The target was a winged helix-turn-helix domain-containing protein from Bacteroidales.

Target sequence: MVRLSINDKAYRIWQLLIDEKCMSVQGIAAHTYYEKEHVLLSLGWLIRENLVVLHDDDGVLLAELVTPISEKYY

Starting nanobody, numbered sequentially along the chain: QVQLQESGGGLVQAGGSLRLSCAASGSDVSNYVFGWYRQAPGKEREQVAGISSSGFALYADSVKGRFTISRDNDTVYLQMNSLKPEDTAVYYCAAFEVDTARHRRLNSYWGQGTQVTVSS

Predicted complex (target, then binder):
């Protein structure tokens, strides 16, 4: 059985966000089947690498790629 | 203000290789994140690769194992091996500035694009 590091999980989450653009932590966990704690650690790593940013949308924490296909104006 | 200039596109036979370059100028980009994107006629633009400021590289499944993104100072590269006709597209380099204190995207900068055509 191959063990997945936090870096490997971060890679999978990054690939998921390419397709989904923006997702809640709960949505990421549901799509990847990773434990919520591992999703949070992986997102922390992605944020440290400047690959992901977080939004607070009415109390919901959403993850979004720094490098999205669809850019907002501003 | 950052300007991006792509080069290295062209016509190549299937199975061949090309190396794209993206030269950044105008500001220090050492802390920026870069991505390579492509858009084929009639299709949506898609990200094929990204590279963090520390050099950590990420790839879309469609190109993993065939493409390699790398960076050296203010230049970003995309080595494209084992090219297929479905890789035919205009390839764009993009640079992304992030406010790490507020965890927000700031400015994004795009190149003009370089055509890659893979013949059967």

All structures and effects described here came from computation, not experiment.

The N31S variant was built from the starting nanobody, the first incumbent, and was predicted to bind neither more nor less strongly. Neither Asn nor Ser at this CDR1 position kept steady contact with the target.

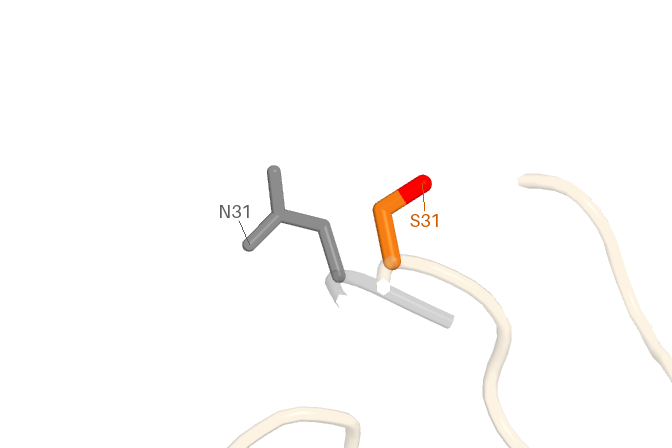
N31S, with no target residue close enough to draw; close-ups show old side chains in gray, new ones in orange and target residues in blue. Here and below, any dashes link polar atoms that lie close in one sampled model; some don't hold up in repeat predictions, and the text doesn't count them.

With N31Q installed, the nanobody was again modelled as an equivalent binder. The longer amide still found no lasting partner.

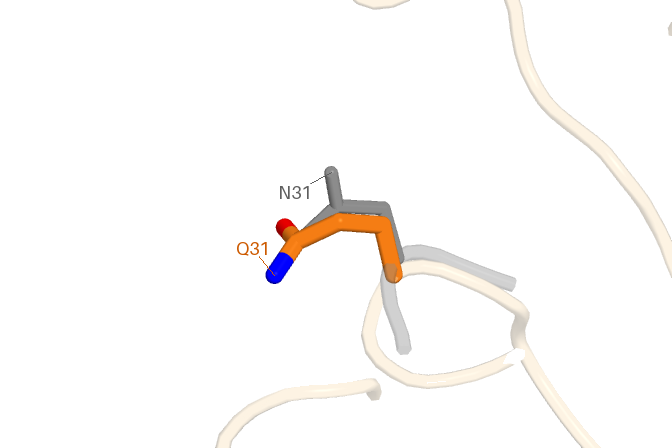
N31Q, with no target residue within drawing range.

With R105F, the nanobody was expected to bind less avidly. Arg105 in CDR3 had formed a salt bridge with target Glu64, hydrogen-bonded to the Leu65 backbone and rested against Val66. The variant could not be placed reliably, perhaps because a phenyl ring can supply neither polar interaction.

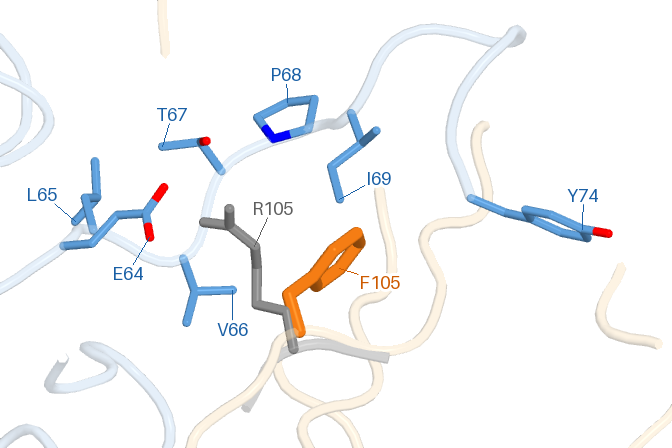
R105F with target residues including Glu64, Leu65 and Val66.

Against the incumbent, S54K+F56T+L58R+R104N lost heavily on predicted binding. In CDR2, Ser54 had hydrogen-bonded to target Glu49, Phe56 had lain against Trp45, and Leu58 against Tyr11, Trp14 and Leu51; CDR3's Arg104 had only grazed target Val53. No trustworthy pose emerged. Polar and charged groups probably suited this aromatic face poorly, though no single mutation could be blamed.

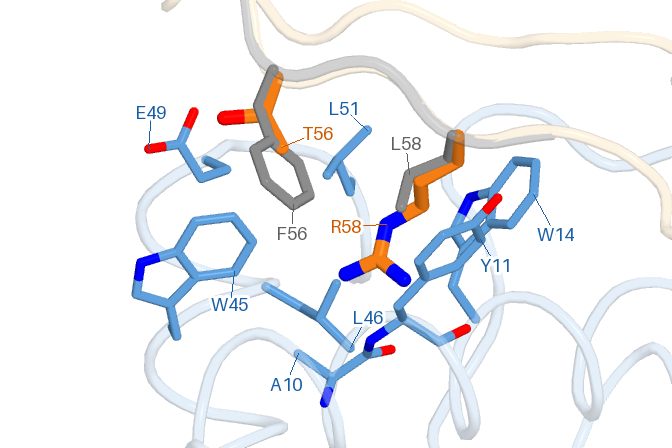
L58R and F56T laid onto the earlier pose, with target Tyr11, Trp14, Trp45 and Leu51.

G50I+Y59L+V98A+R102S was computed to bind more tightly and became the incumbent. Where CDR2's Gly50 had scarcely reached target Trp14, Ile50 met both Trp14 and Leu51, plausibly filling a hydrophobic gap. Leu59 kept the backbone hydrogen bonds to target Tyr11 and Gln15. In CDR3, Ala98 retained target Val66 but gave up Asn50, and position 102 had no steady contact before or after. The pose also shifted, and binder Arg104 gained a salt bridge to target Glu64, so the credit belonged to the set.

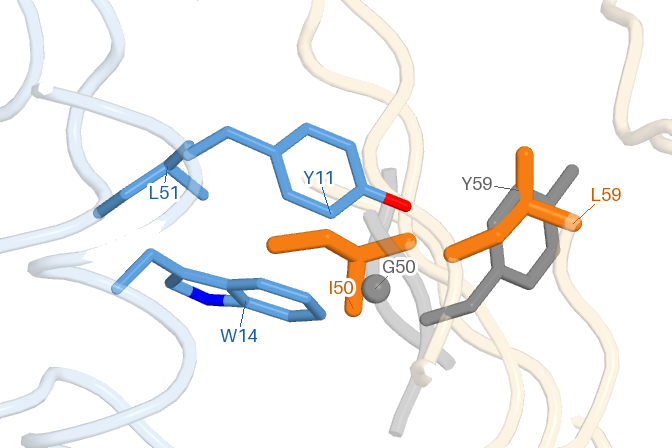
Y59L and G50I with target Tyr11, Trp14 and Leu51.

The F96Y variant, built on that design, was the stronger binder in the prediction and replaced it. The CDR3 ring still lay against target Val66 and Pro68, now also touching Thr67, while its new hydroxyl allowed a hydrogen bond to the Asn50 backbone. That bond seemed the likeliest source of the gain. The pose moved again, bringing binder Ala98 against target Asn50 and breaking Arg104's salt bridge.

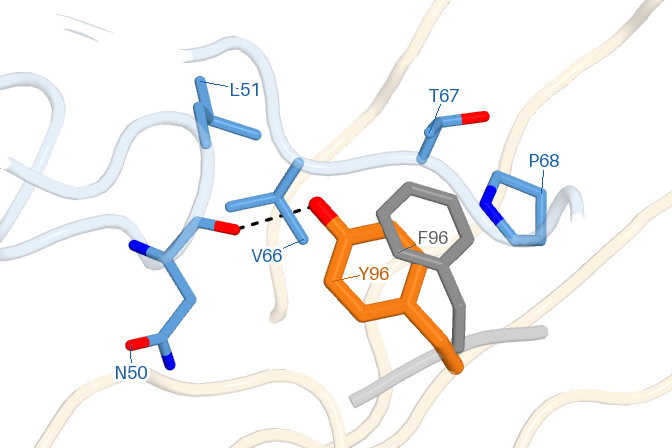
F96Y with target Asn50, Leu51, Val66, Thr67 and Pro68.

With S108F installed, the model gave a superior binder, and this became the incumbent. Ser108 in CDR3 had touched only target Pro68, whereas Phe108 spanned Val66, Thr67 and Pro68, taking over the proline from binder Ala94 and Tyr96. Aromatic rings stack well against proline, and covering more of this largely nonpolar loop probably helped.

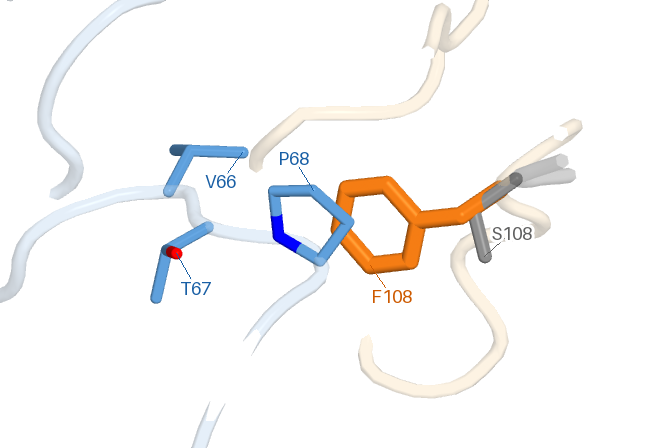
S108F with target Val66, Thr67 and Pro68.

With F56I+L59Y, the nanobody was expected to bind much as before, so the incumbent stayed. Ile56 kept target Glu49 and traded Leu51 for Trp45. The restored Tyr59 added contact with target Tyr11 while making the same backbone hydrogen bonds, which apparently did not depend on which side chain sat there.

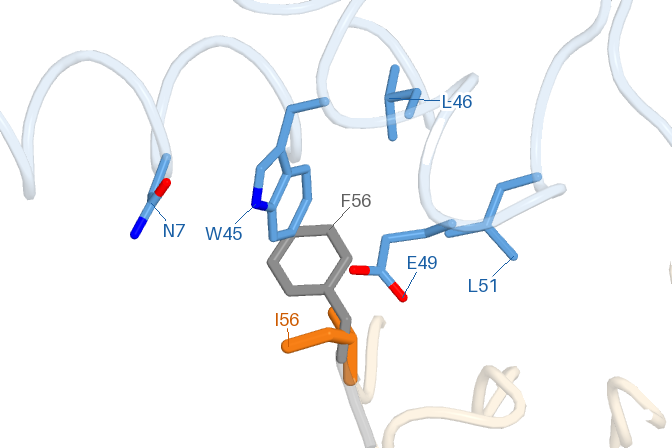
F56I with target Trp45, Glu49 and Leu51.

Against the incumbent, L58M+A98S+R104L+L106F lost on computed binding. Met58 kept target Tyr11 and Trp14 and added Ala10 and Leu46, and Ser98 gained a backbone hydrogen bond to target Asn50. Phe106 engaged target Val53 and Val66 where leucine had only brushed Val66, while Leu104 made no lasting contact. Binder Gln47 and Ala101 slipped off target Ile18 and Asn50, respectively, but the contacts did not clearly explain the decline.

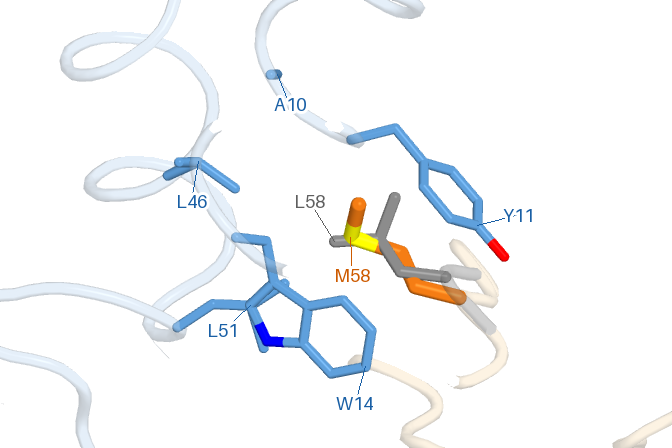
L58M with target Ala10, Tyr11, Trp14, Leu46 and Leu51.

L58Y+R104M+L106F+F108W was also predicted to bind more loosely than the incumbent. Tyr58 hydrogen-bonded to target Asn7 and added Ala10, Leu46 and Leu51 to leucine's partners, while binder Phe56 lost Leu51. Trp108 covered the same residues as Phe108, Met104 found no steady partner, and Phe106 again met target Val53 and Val66. This design and the preceding one both altered positions 58, 104 and 106, leaving the cause unresolved; a broader footprint had not been enough.

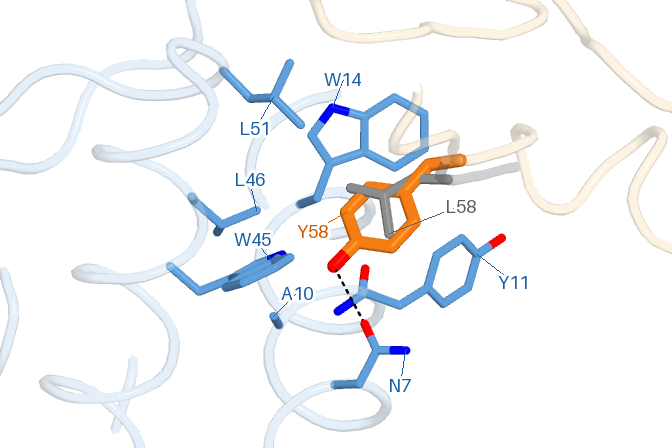
L58Y with target residues including Asn7, Tyr11, Trp14, Leu46 and Leu51.

The A57G variant was built from the same incumbent, was modelled as neither stronger nor weaker, and was not kept. Ala57 in CDR2 had made no consistent contact and glycine merely skimmed target Tyr11, so the methyl group seemed dispensable.

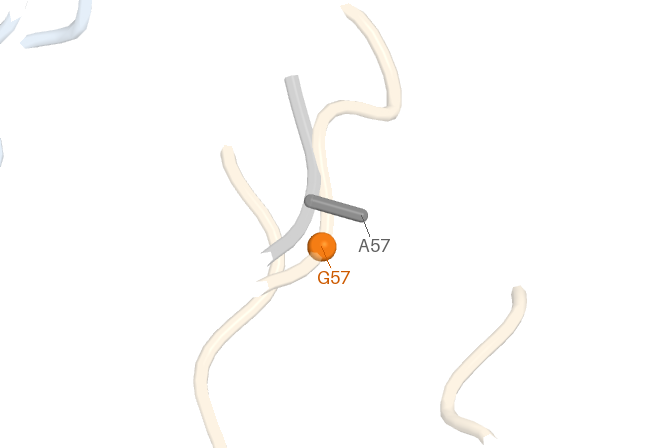
A57G, with no target residue near enough to be drawn.

With A98H+F108L installed, the nanobody was predicted to be a far inferior binder. His98 lay against target Val66 instead of Asn50, Leu108 held only Pro68 of the three loop residues, and binder Tyr96 lost its hydrogen bond to the target Asn50 backbone. Crowding at 98, thinner coverage at 108 or both could have been responsible.

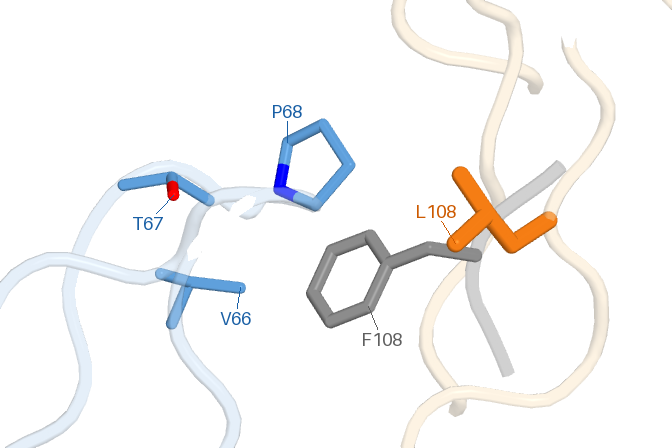
F108L with target Val66, Thr67 and Pro68.

With S54T+R104P, the nanobody was expected to bind more avidly, and it became the incumbent. Thr54 preserved the hydrogen bond to target Glu49 and, with its extra methyl, also nestled against that residue. Arg104 had by then only grazed target Tyr74, and Pro104 made no steady contact, though it may have stiffened CDR3. Framework Asp61 also gained a salt bridge to target Arg12. The two mutations were never tested separately.

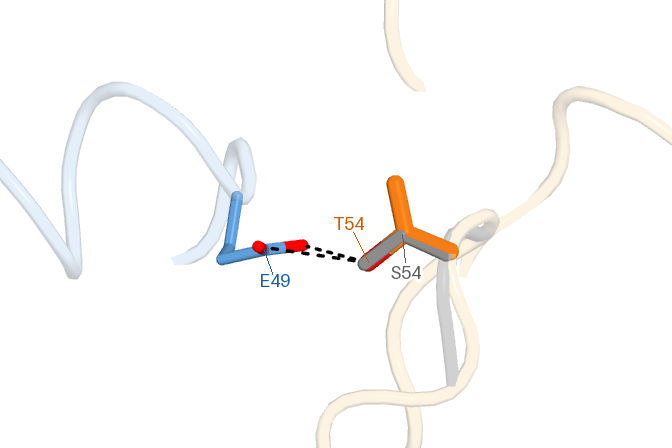
S54T with target Glu49.

Against this incumbent, L106P tied on predicted binding and was not carried forward. Proline sat more closely against target Val66 than leucine had. Binder Ala98 and Thr100 gained hydrogen bonds to target Asn50 while Ala101 lost touch with it, a rearrangement that brought no evident benefit.

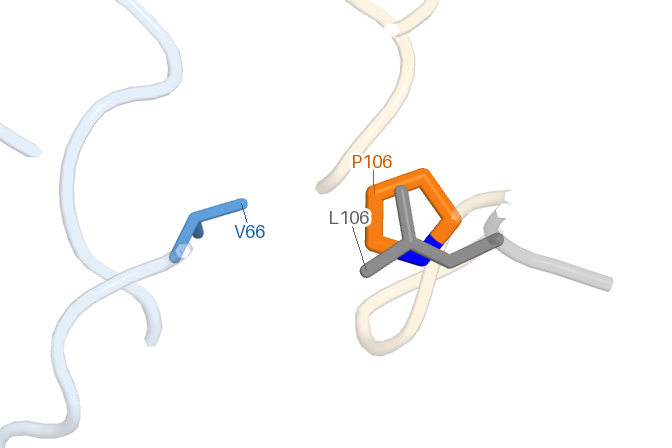
L106P with target Val66.

A98D was computed to bind far more loosely than the incumbent. Asp98 still touched target Asn50, but framework Tyr37 lost target Pro68 and Ile69, while binder Pro104 picked up Val53, Glu64 and Thr67. Stripping water from a carboxylate with no salt-bridge partner is costly, which could explain both the rearrangement and the loss.

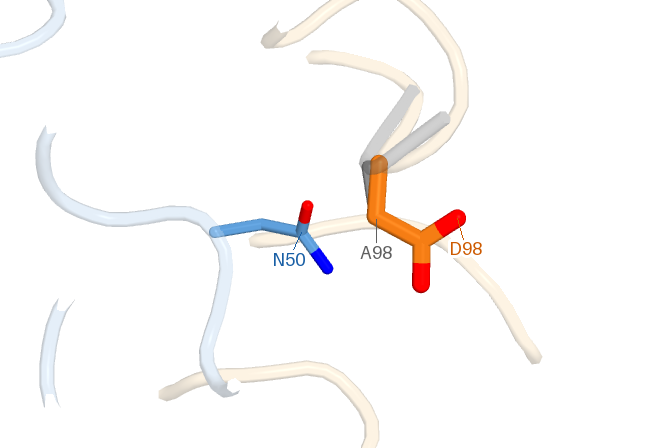
A98D with target Asn50.

The Y96E variant, built from the same incumbent, was by far the weaker binder in the prediction. Tyr96 had hydrogen-bonded to the target Asn50 backbone and leaned on Val66; with glutamate, the complex could not be modelled with confidence. Both phenylalanine and tyrosine had been accommodated here, suggesting that the site needed a ring, rejected a charge, or both.

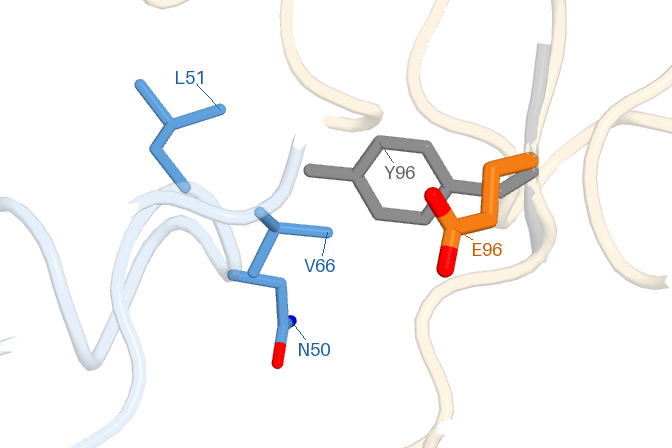
Y96E laid onto the earlier pose, with target Asn50, Leu51 and Val66.

With A98I+F108S installed, the model gave a much inferior binder. Ile98 touched target Val66 in place of Asn50, Ser108 hardly reached Pro68, and Tyr96's hydrogen bond disappeared, echoing A98H+F108L. Reverting position 108 undid an earlier predicted gain, so isoleucine's own share remained uncertain.

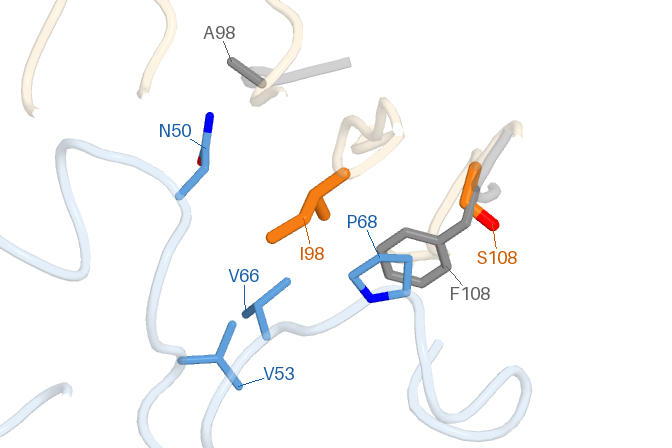
A98I and F108S, with the old binder laid onto the new pose, beside target Asn50, Val53, Val66 and Pro68.

The best design overall therefore carried G50I+S54T+Y59L+F96Y+V98A+R102S+R104P+S108F. Its interface was modelled with confidence, and it was predicted to bind far better than the starting nanobody.

Final sequence: QVQLQESGGGLVQAGGSLRLSCAASGSDVSNYVFGWYRQAPGKEREQVAIISSTGFALLADSVKGRFTISRDNDTVYLQMNSLKPEDTAVYYCAAYEADTASHPRLNFYWGQGTQVTVSS

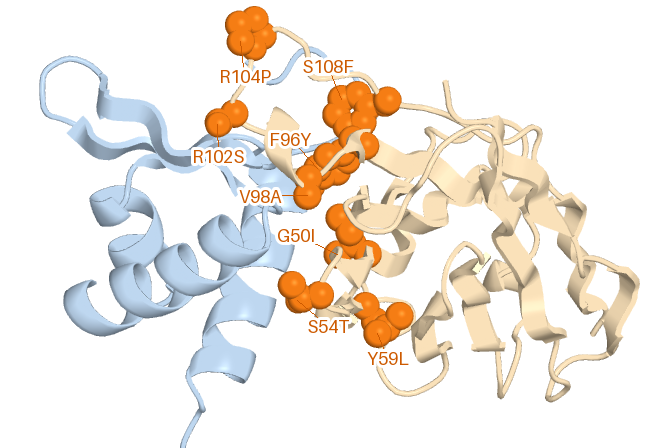
The final complex, with the target in pale blue, the binder in pale orange and side chains that differ from the start as orange spheres.

The predictions favored a binder that covered two neighboring surfaces. On the target's helical face and adjoining Leu51, they favored hydrophobic side chains: binder Ile50 against Trp14 and Leu51, Leu58 against Tyr11 and Trp14, and Phe56 against Trp45 and Leu51. Polar partners complemented these, with binder Ser52 and Thr54 hydrogen-bonding to target Glu49, and binder Asp61 pairing with Arg12. Over the target's Val66–Pro68 loop, they favored aromatic rings, most clearly Phe108 and Tyr96, the latter also bonding to the target Asn50 backbone, supported by framework Tyr37 and Trp110. Small, neutral Ala98 appeared to suit the spot beside target Asn50.

The predictions disfavored acidic residues at binder positions 96 and 98, and phenylalanine in place of Arg105, at least in the starting pose. Combinations that enlarged 98 while shrinking 108, or put polar and charged residues on CDR2's hydrophobic face, also fared badly. The substitutions tried at 31 and 57, which made little or no contact, left predicted binding essentially unchanged.